Client: The target is a cadherin domain of human protocadherin beta-9: MVLKISENTAEGTAFRLERAQDPDEGHNSIQNYTISSNSFFHIKISGSDEGMIYPELVLDKALDREEQEELSLTLTALDGGSPSRSGTSTIRIVVLDVNDNVPQF

The starting design is an 81-residue minibinder: SRERERIKRRLIRLLRWTLEANPEVFPPEDVRRFIEASRRATIDEIERLAERMLKKYPDKNWESNWRFHLSIAKRKLAALQ

Predicted complex (target, then binder):
């Protein structure tokens, strides 16, 4: 999964991530998400107890493309099975220059 | 009641997973004490225990997870009344 995020993105901005798919045909819904330790982002979970939950990546610290052009994070999902199973995927964060964004008026 | 206890046990299980996944943030002994105290506690007491844990070991990932699951547990408990 690749996210392209402008370096001028405000702290607190949330990016909805694709939720983990259950390879067992959905009998054990995903219950939790966590992300590898880093200074820039944290995971927030959203949804309802009757629907699927989904992860959002929330920016905590301003990005600086000259400091770091890319960041690689590991997303871990836990299902509600017994025993619980977990799966991982990689999120690549590509930091964009402010001039690469939508035209401003 | 048995349903109230099931709701609490599920909440504790979900909170524990993230704590145990991050031993570099949450020392295992502190996690064990939190879980043992939570088993004997009401939902309001679990909320206070979680806030104390976060004050001692700040972690936005765990905070987001427990607030979400706590709100779900509180809603389910209210529906039983």
């Amino acid at each position: 999964m690749v996210l392209k995020i402008s370096e001028n993105t405000a702290e607190g901005t949330a990016f909805r991530l694709e939720r983990a798919q259950d390879p067992d045909e959905g009998h054990n819904s995903i219950q939790n998400y966590t992300i590898s330790s880093n200074s820039f982002f944290h995971i927030k979970i959203s949804g309802s107890d009757e629907g699927m939950i989904y992860p959002e990546l929330v920016l905590d610290k301003a990005l600086d493309r000259e400091e770091q052009e890319e960041l690689s994070l590991t997303l871990t999902a836990l299902d509600g099975g017994s025993p619980s199973r977990s799966g991982t995927s990689t999120i690549r964060i590509v930091v964009l220059d402010v001039n690469d964004n939508v035209p401003q008026f | 009641s048995r349903e109230r206890e099931r709701i609490k046990r599920r909440l504790i299980r979900l909170l524990r997973w993230t704590l145990e996944a991050n031993p570099e943030v949450f020392p295992p002994e502190d996690v064990r004490r939190f879980i043992e105290a939570s088993r004997r506690a009401t939902i309001d007491e679990i909320e206070r225990l979680a806030e104390r844990m976060l004050k001692k070991y700040p972690d936005k990932n765990w905070e987001s997870n427990w607030r979400f699951h706590l709100s779900i547990a509180k809603r389910k408990l209210a529906a039983l009344q």

Where do they meet?

Consultant: Mostly along the target's strands. Binder helix 1 lies against target Gln31, Asn32, Tyr33, Thr76 and Leu78, while helix 4 follows the target stretch from His42 to Asp49. All structures and binding outcomes here are computed, not measured. Each round makes one replacement in the best design so far, the reference.

Client: If we introduce T18I in helix 1, should we expect the binder to improve?

Consultant: No, expect a decline. Binder Thr18 only grazes target Asn32 and Thr34, and the variant cannot be placed reliably. A hydroxyl probably suits these polar neighbours better than a hydrocarbon does.

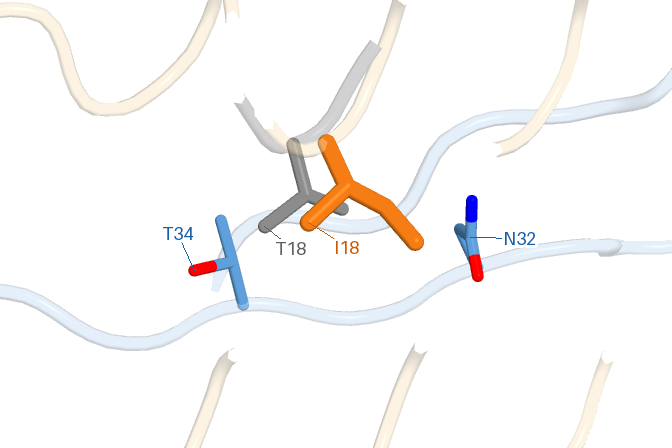
T18I overlaid on the reference pose, with the old side chain gray, the new one orange, and target Asn32 and Thr34 blue. In every panel, a dashed line is a polar contact in that particular model; the text counts only contacts that most of the models share.

Client: Does R13S, also in helix 1, improve or worsen binding?

Consultant: It improves predicted binding and joins the reference. Neither side chain touches the target steadily, so the effect seems indirect. Binder Arg10 now rests against target Gln31 and binder Thr18 hydrogen-bonds to target Asn32, while binder Lys76 leaves target Asp49.

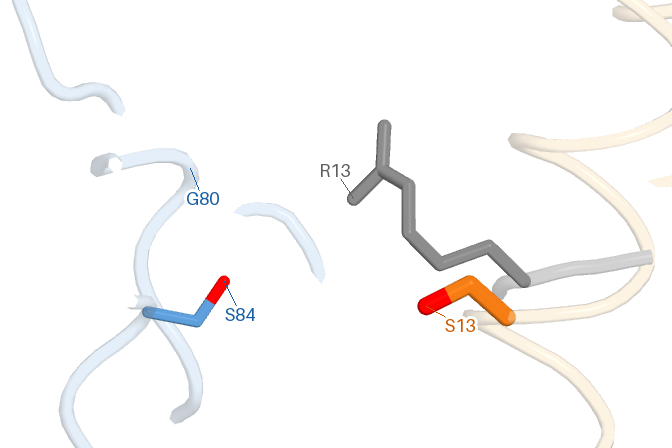
R13S with target Gly80 and Ser84.

Client: How would F68L in helix 4 change engagement with the target?

Consultant: It weakens modelled engagement. Binder Phe68 lies against target Ile45, Ser46, Gly47 and Ile53. Leucine gives no dependable pose, perhaps because it cannot cover that patch as a flat ring does.

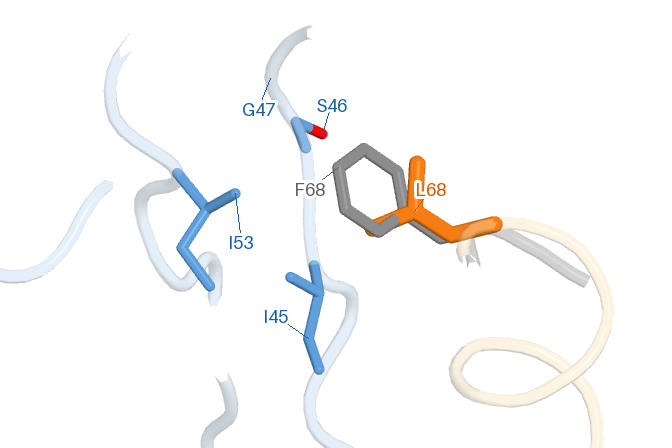
F68L with target Ile45, Ser46, Gly47 and Ile53.

Client: Would F68S be a gain or a loss?

Consultant: A large predicted loss, again with uncertain placement. Small, polar serine presumably gives up even the nonpolar cover that leucine could offer target Ile45 and Ile53.

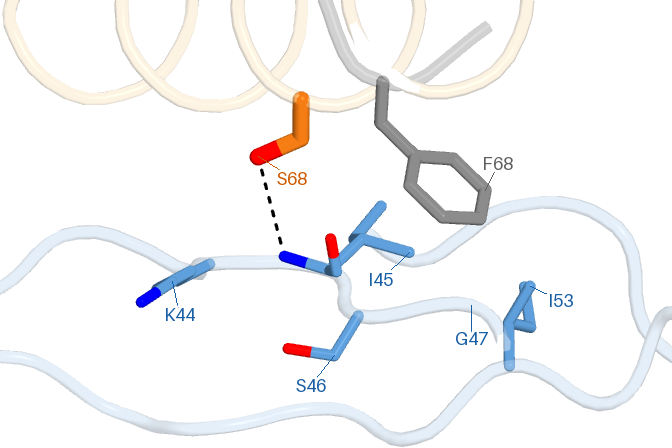
F68S with target Lys44 through Gly47 and Ile53.

Client: Should we expect improvement from R10Y in helix 1?

Consultant: No, expect a decline. Like binder Arg10, tyrosine touches and hydrogen-bonds to target Gln31, and binder Lys76 even returns to target Asp49. The contacts do not explain this result.

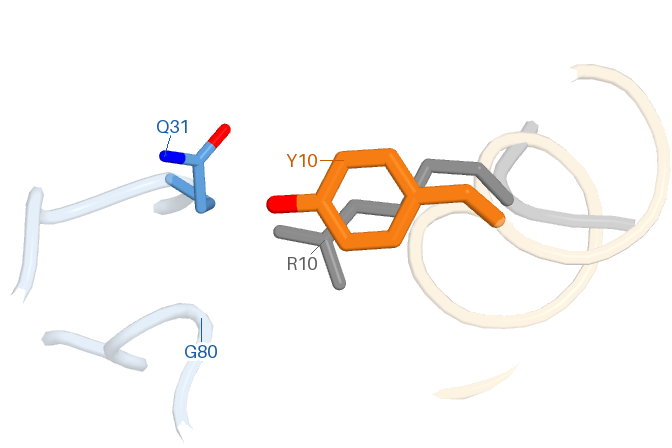
R10Y with target Gln31 and Gly80.

Client: Can you tell me whether I72T in helix 4 improves or worsens binding?

Consultant: It worsens predicted binding. Binder Ile72 leans on Asp49 in a target loop. Threonine is also branched, but smaller and more polar, and may supply too little packing surface; its pose is unresolved.

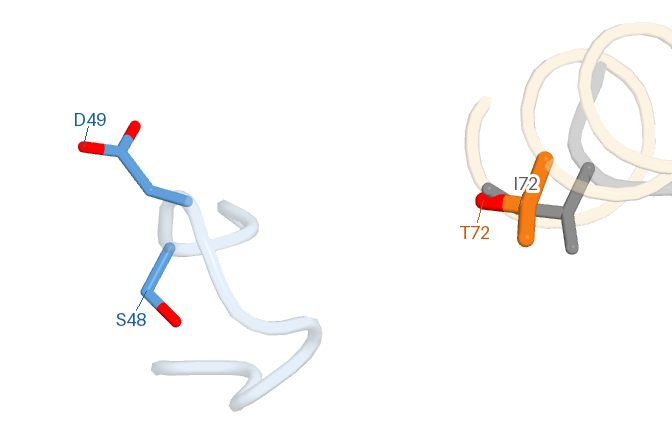
I72T with target Ser48 and Asp49.

Client: How would H69Q, on the same helix, change engagement?

Consultant: It is expected to weaken it. Binder His69 hydrogen-bonds to the backbone of target Gln31. Glutamine can form such bonds too, but yields no trustworthy pose, suggesting that the ring's fixed geometry matters.

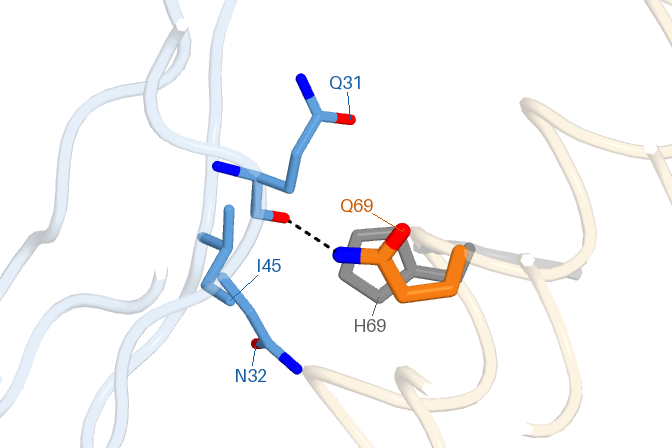
H69Q with target Gln31, Asn32 and Ile45.

Client: Would L14F in helix 1 be a gain or a loss?

Consultant: A computed loss. Binder Leu14 sits against target Gln31 and shares a backbone hydrogen bond with target Asn32. Phenylalanine may be the wrong shape for that space, though its placement is too uncertain to tell.

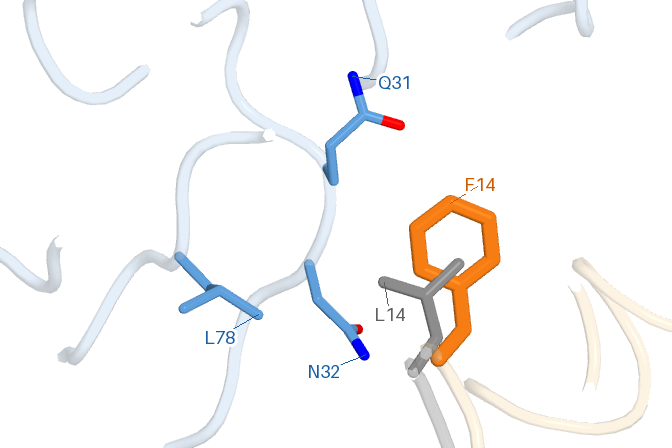
L14F with target Gln31, Asn32 and Leu78.

Client: If we introduce F68Y in helix 4, should the binder improve?

Consultant: Yes, improvement is expected, and this becomes the reference. Tyrosine keeps the ring against target Ile45, Ser46 and Ile53, though not Gly47. Binder Leu14 and His69 now press on target Asn32, and the histidine's hydrogen bond moves there from the target Gln31 backbone. Taken with leucine and serine, this suggests the patch prefers an aromatic ring. The added hydroxyl has no evident bonding partner.

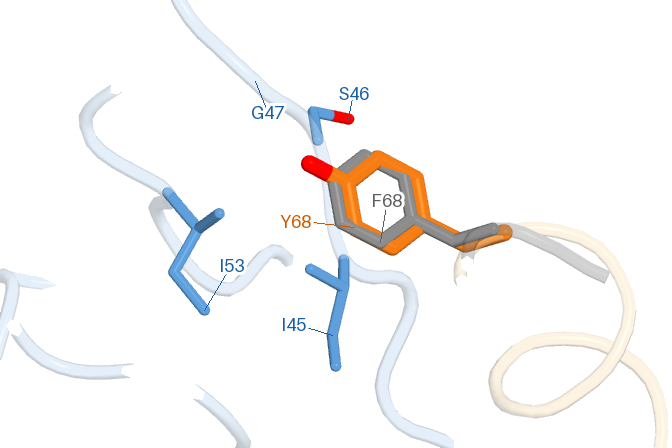
F68Y with target Ile45, Ser46, Gly47 and Ile53.

Client: Does N22T, in the loop after helix 1, improve or worsen binding?

Consultant: It greatly worsens predicted binding. Binder Asn22 has no lasting target contact, yet threonine leaves the pose in doubt. Contacts offer no explanation; branching close to the backbone might disturb the loop.

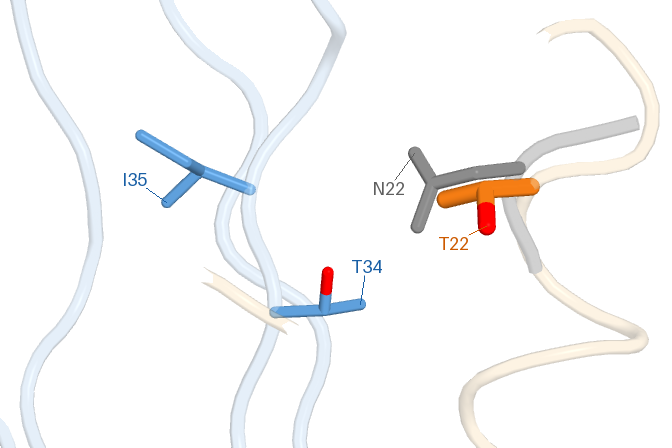
N22T with target Thr34 and Ile35.

Client: How would W17E in helix 1 change engagement?

Consultant: It weakens computed engagement. Binder Trp17 spans target Asn32 to Thr34 and Thr76 to Leu78. With glutamate the pose shifts: it hydrogen-bonds to target Asn32, Ser84 and the Gly80 backbone, but approaches the like charge of target Asp79. Binder Arg10 and Thr18 also lose their previous hydrogen bonds. The new bonds apparently cannot make up for the ring's broad coverage.

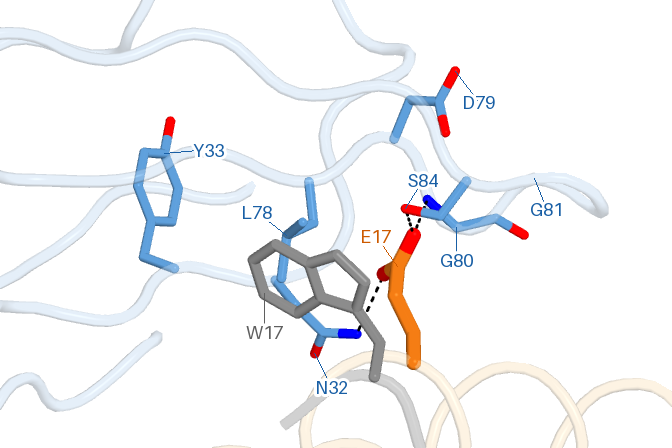
W17E with target Asn32, Tyr33, Leu78, Asp79, Gly80 and Ser84.

Client: Would K60Q in helix 4 be a gain or a loss?

Consultant: A large modelled loss. Binder Lys60 rests on target His42 and forms a salt bridge with target Asp60. Neutral glutamine cannot keep that charge pair, which may be why no reliable pose emerges.

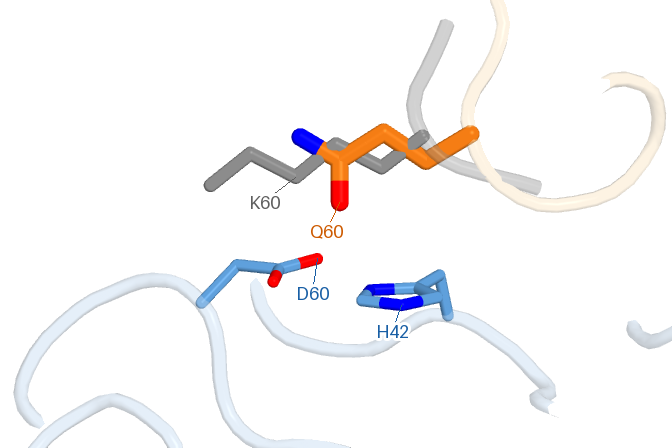
K60Q with target His42 and Asp60.

Client: Should we expect N61H, next door, to improve the binder?

Consultant: No, expect a steep decline. Binder Asn61 touches target His42 and hydrogen-bonds to the target Ile43 backbone. The variant's placement is unclear; a bulkier ring probably cannot make that bond so close to the strand.

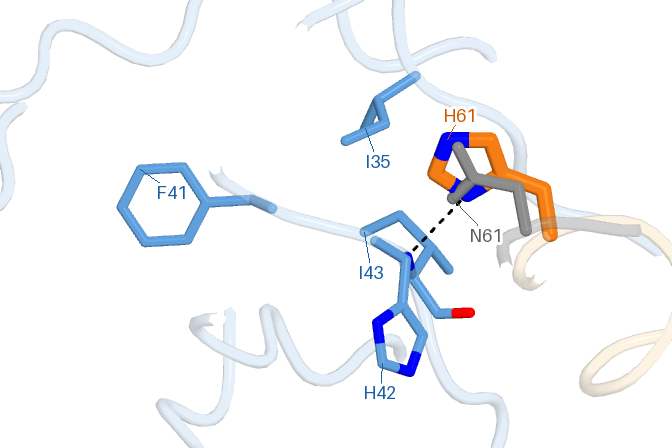
N61H with target Ile35, Phe41, His42 and Ile43.

Client: Back in helix 1, does L14K improve or worsen binding?

Consultant: It sharply worsens predicted binding, leaving no convincing pose. Binder Leu14 now fits against both target Gln31 and Asn32. Lysine would change that shape and might partly bury a charge.

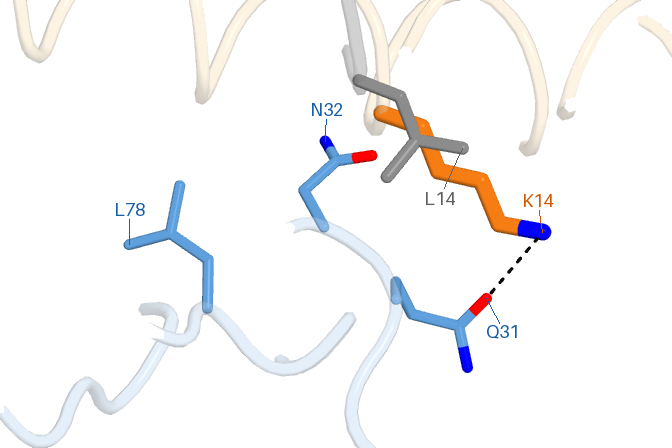
L14K with target Gln31, Asn32 and Leu78.

Client: And how would L14I change engagement?

Consultant: It greatly weakens modelled engagement, and the pose is again uncertain. Isoleucine matches leucine in size and nonpolar character but branches earlier. All three replacements here suggest that target Gln31 and Asn32 favor leucine's particular shape.

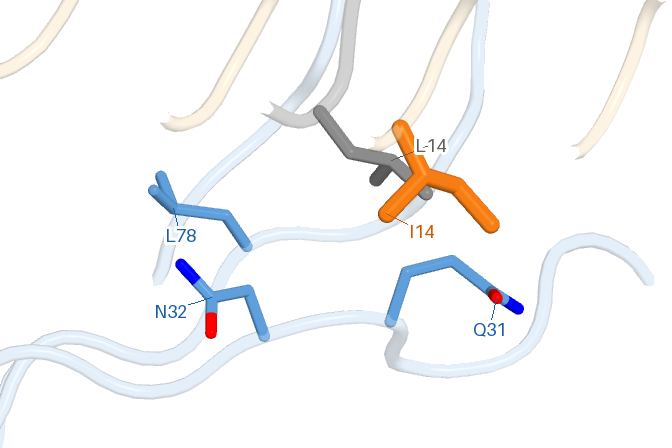
L14I with target Gln31, Asn32 and Leu78.

Client: Would N22H in the loop be a gain or a loss?

Consultant: A large predicted gain, carried into the reference. Where asparagine has no steady partner, binder His22 hydrogen-bonds to target Thr34. Hydrogen bonds also appear from binder Trp17 to target Ser86 and from binder Glu24 to target Ser37. Histidine's longer reach plausibly ties the loop to the target.

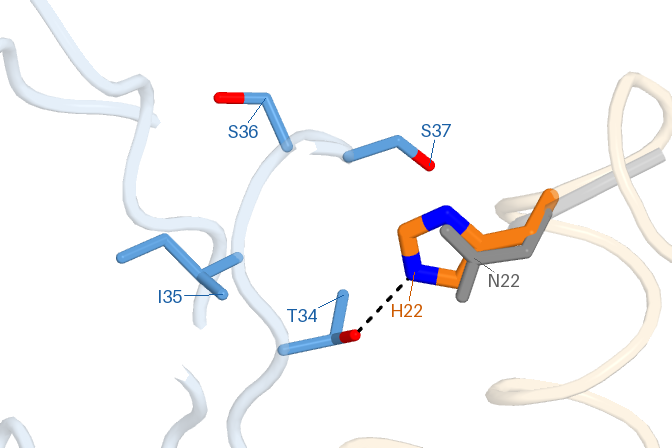
N22H with target Thr34, Ile35, Ser36 and Ser37.

Client: If we then introduce H22F, should we expect improvement?

Consultant: No, expect a large decline. Phenylalanine keeps a ring but lacks the nitrogens to hydrogen-bond with target Thr34, and the variant has no settled placement. A ring alone seems insufficient.

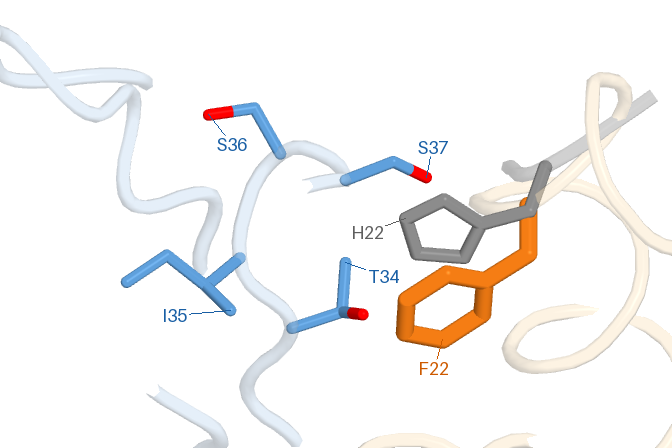
H22F overlaid on the reference pose, with target Thr34 through Ser37.

Client: Can you tell me whether R10L in helix 1 improves or worsens binding?

Consultant: It worsens computed binding severely. Leucine loses arginine's hydrogen bond to target Gln31 and only brushes that residue. Binder His69 picks up a bond to the target Gln31 backbone, while binder Ile72 leaves target Asp49. The lost bond may matter, but tyrosine keeps it and still declines, so arginine's reach or charge may count too.

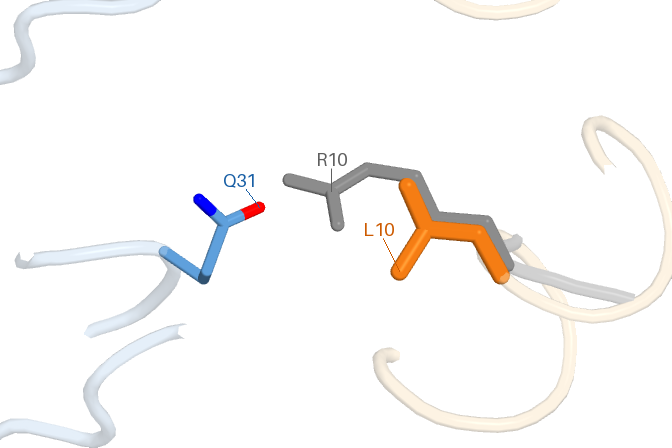
R10L with target Gln31.

Client: How would K60R in helix 4 change engagement?

Consultant: It leaves predicted engagement about unchanged, so the reference keeps lysine. Arginine preserves both the contact with target His42 and the salt bridge to target Asp60, although binder Ile72 loses touch with target Asp49. Set beside glutamine, this points to positive charge as the useful feature.

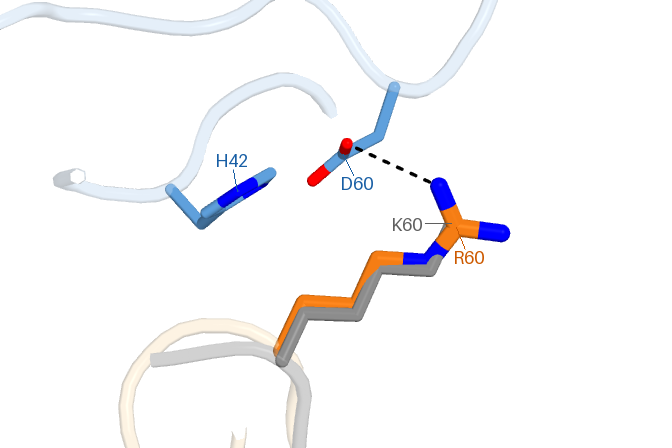
K60R with target His42 and Asp60.

Client: Which design ranks best overall?

Consultant: R13S/N22H/F68Y, predicted to bind far better than the start, with a confidently modelled interface: SRERERIKRRLISLLRWTLEAHPEVFPPEDVRRFIEASRRATIDEIERLAERMLKKYPDKNWESNWRYHLSIAKRKLAALQ

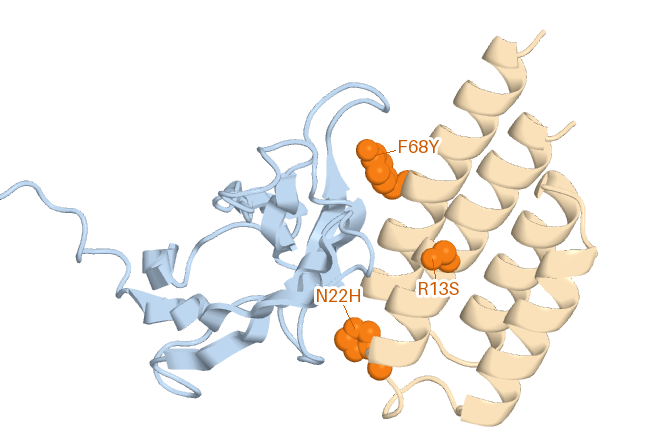
The final complex, with the target pale blue, the binder pale orange and the R13S/N22H/F68Y side chains as orange spheres.

Client: So what does this target want from a binder?

Consultant: The predictions favor two aromatic anchors: binder Trp17 across the strands bearing target Tyr33 and Leu78, and binder Tyr68 on target Ile45 and Ile53. They also favor leucine's shape at binder position 14, isoleucine over threonine at 72, and lysine or arginine at 60 facing target Asp60.

Around these, they favor well-placed hydrogen bonds: binder Arg10 to target Gln31, binder Thr18 and His69 to target Asn32, binder His22 to target Thr34, and binder Asn61 to the target Ile43 backbone. Serine ranks above arginine at binder position 13, without steady contact.

They argue against removing the anchor rings, putting an acid near target Asp79, neutralizing the salt bridge, or making the hydrogen-bonding side chains nonpolar. Even chemically similar replacements at binder positions 14, 61 and 69 are predicted to cost binding.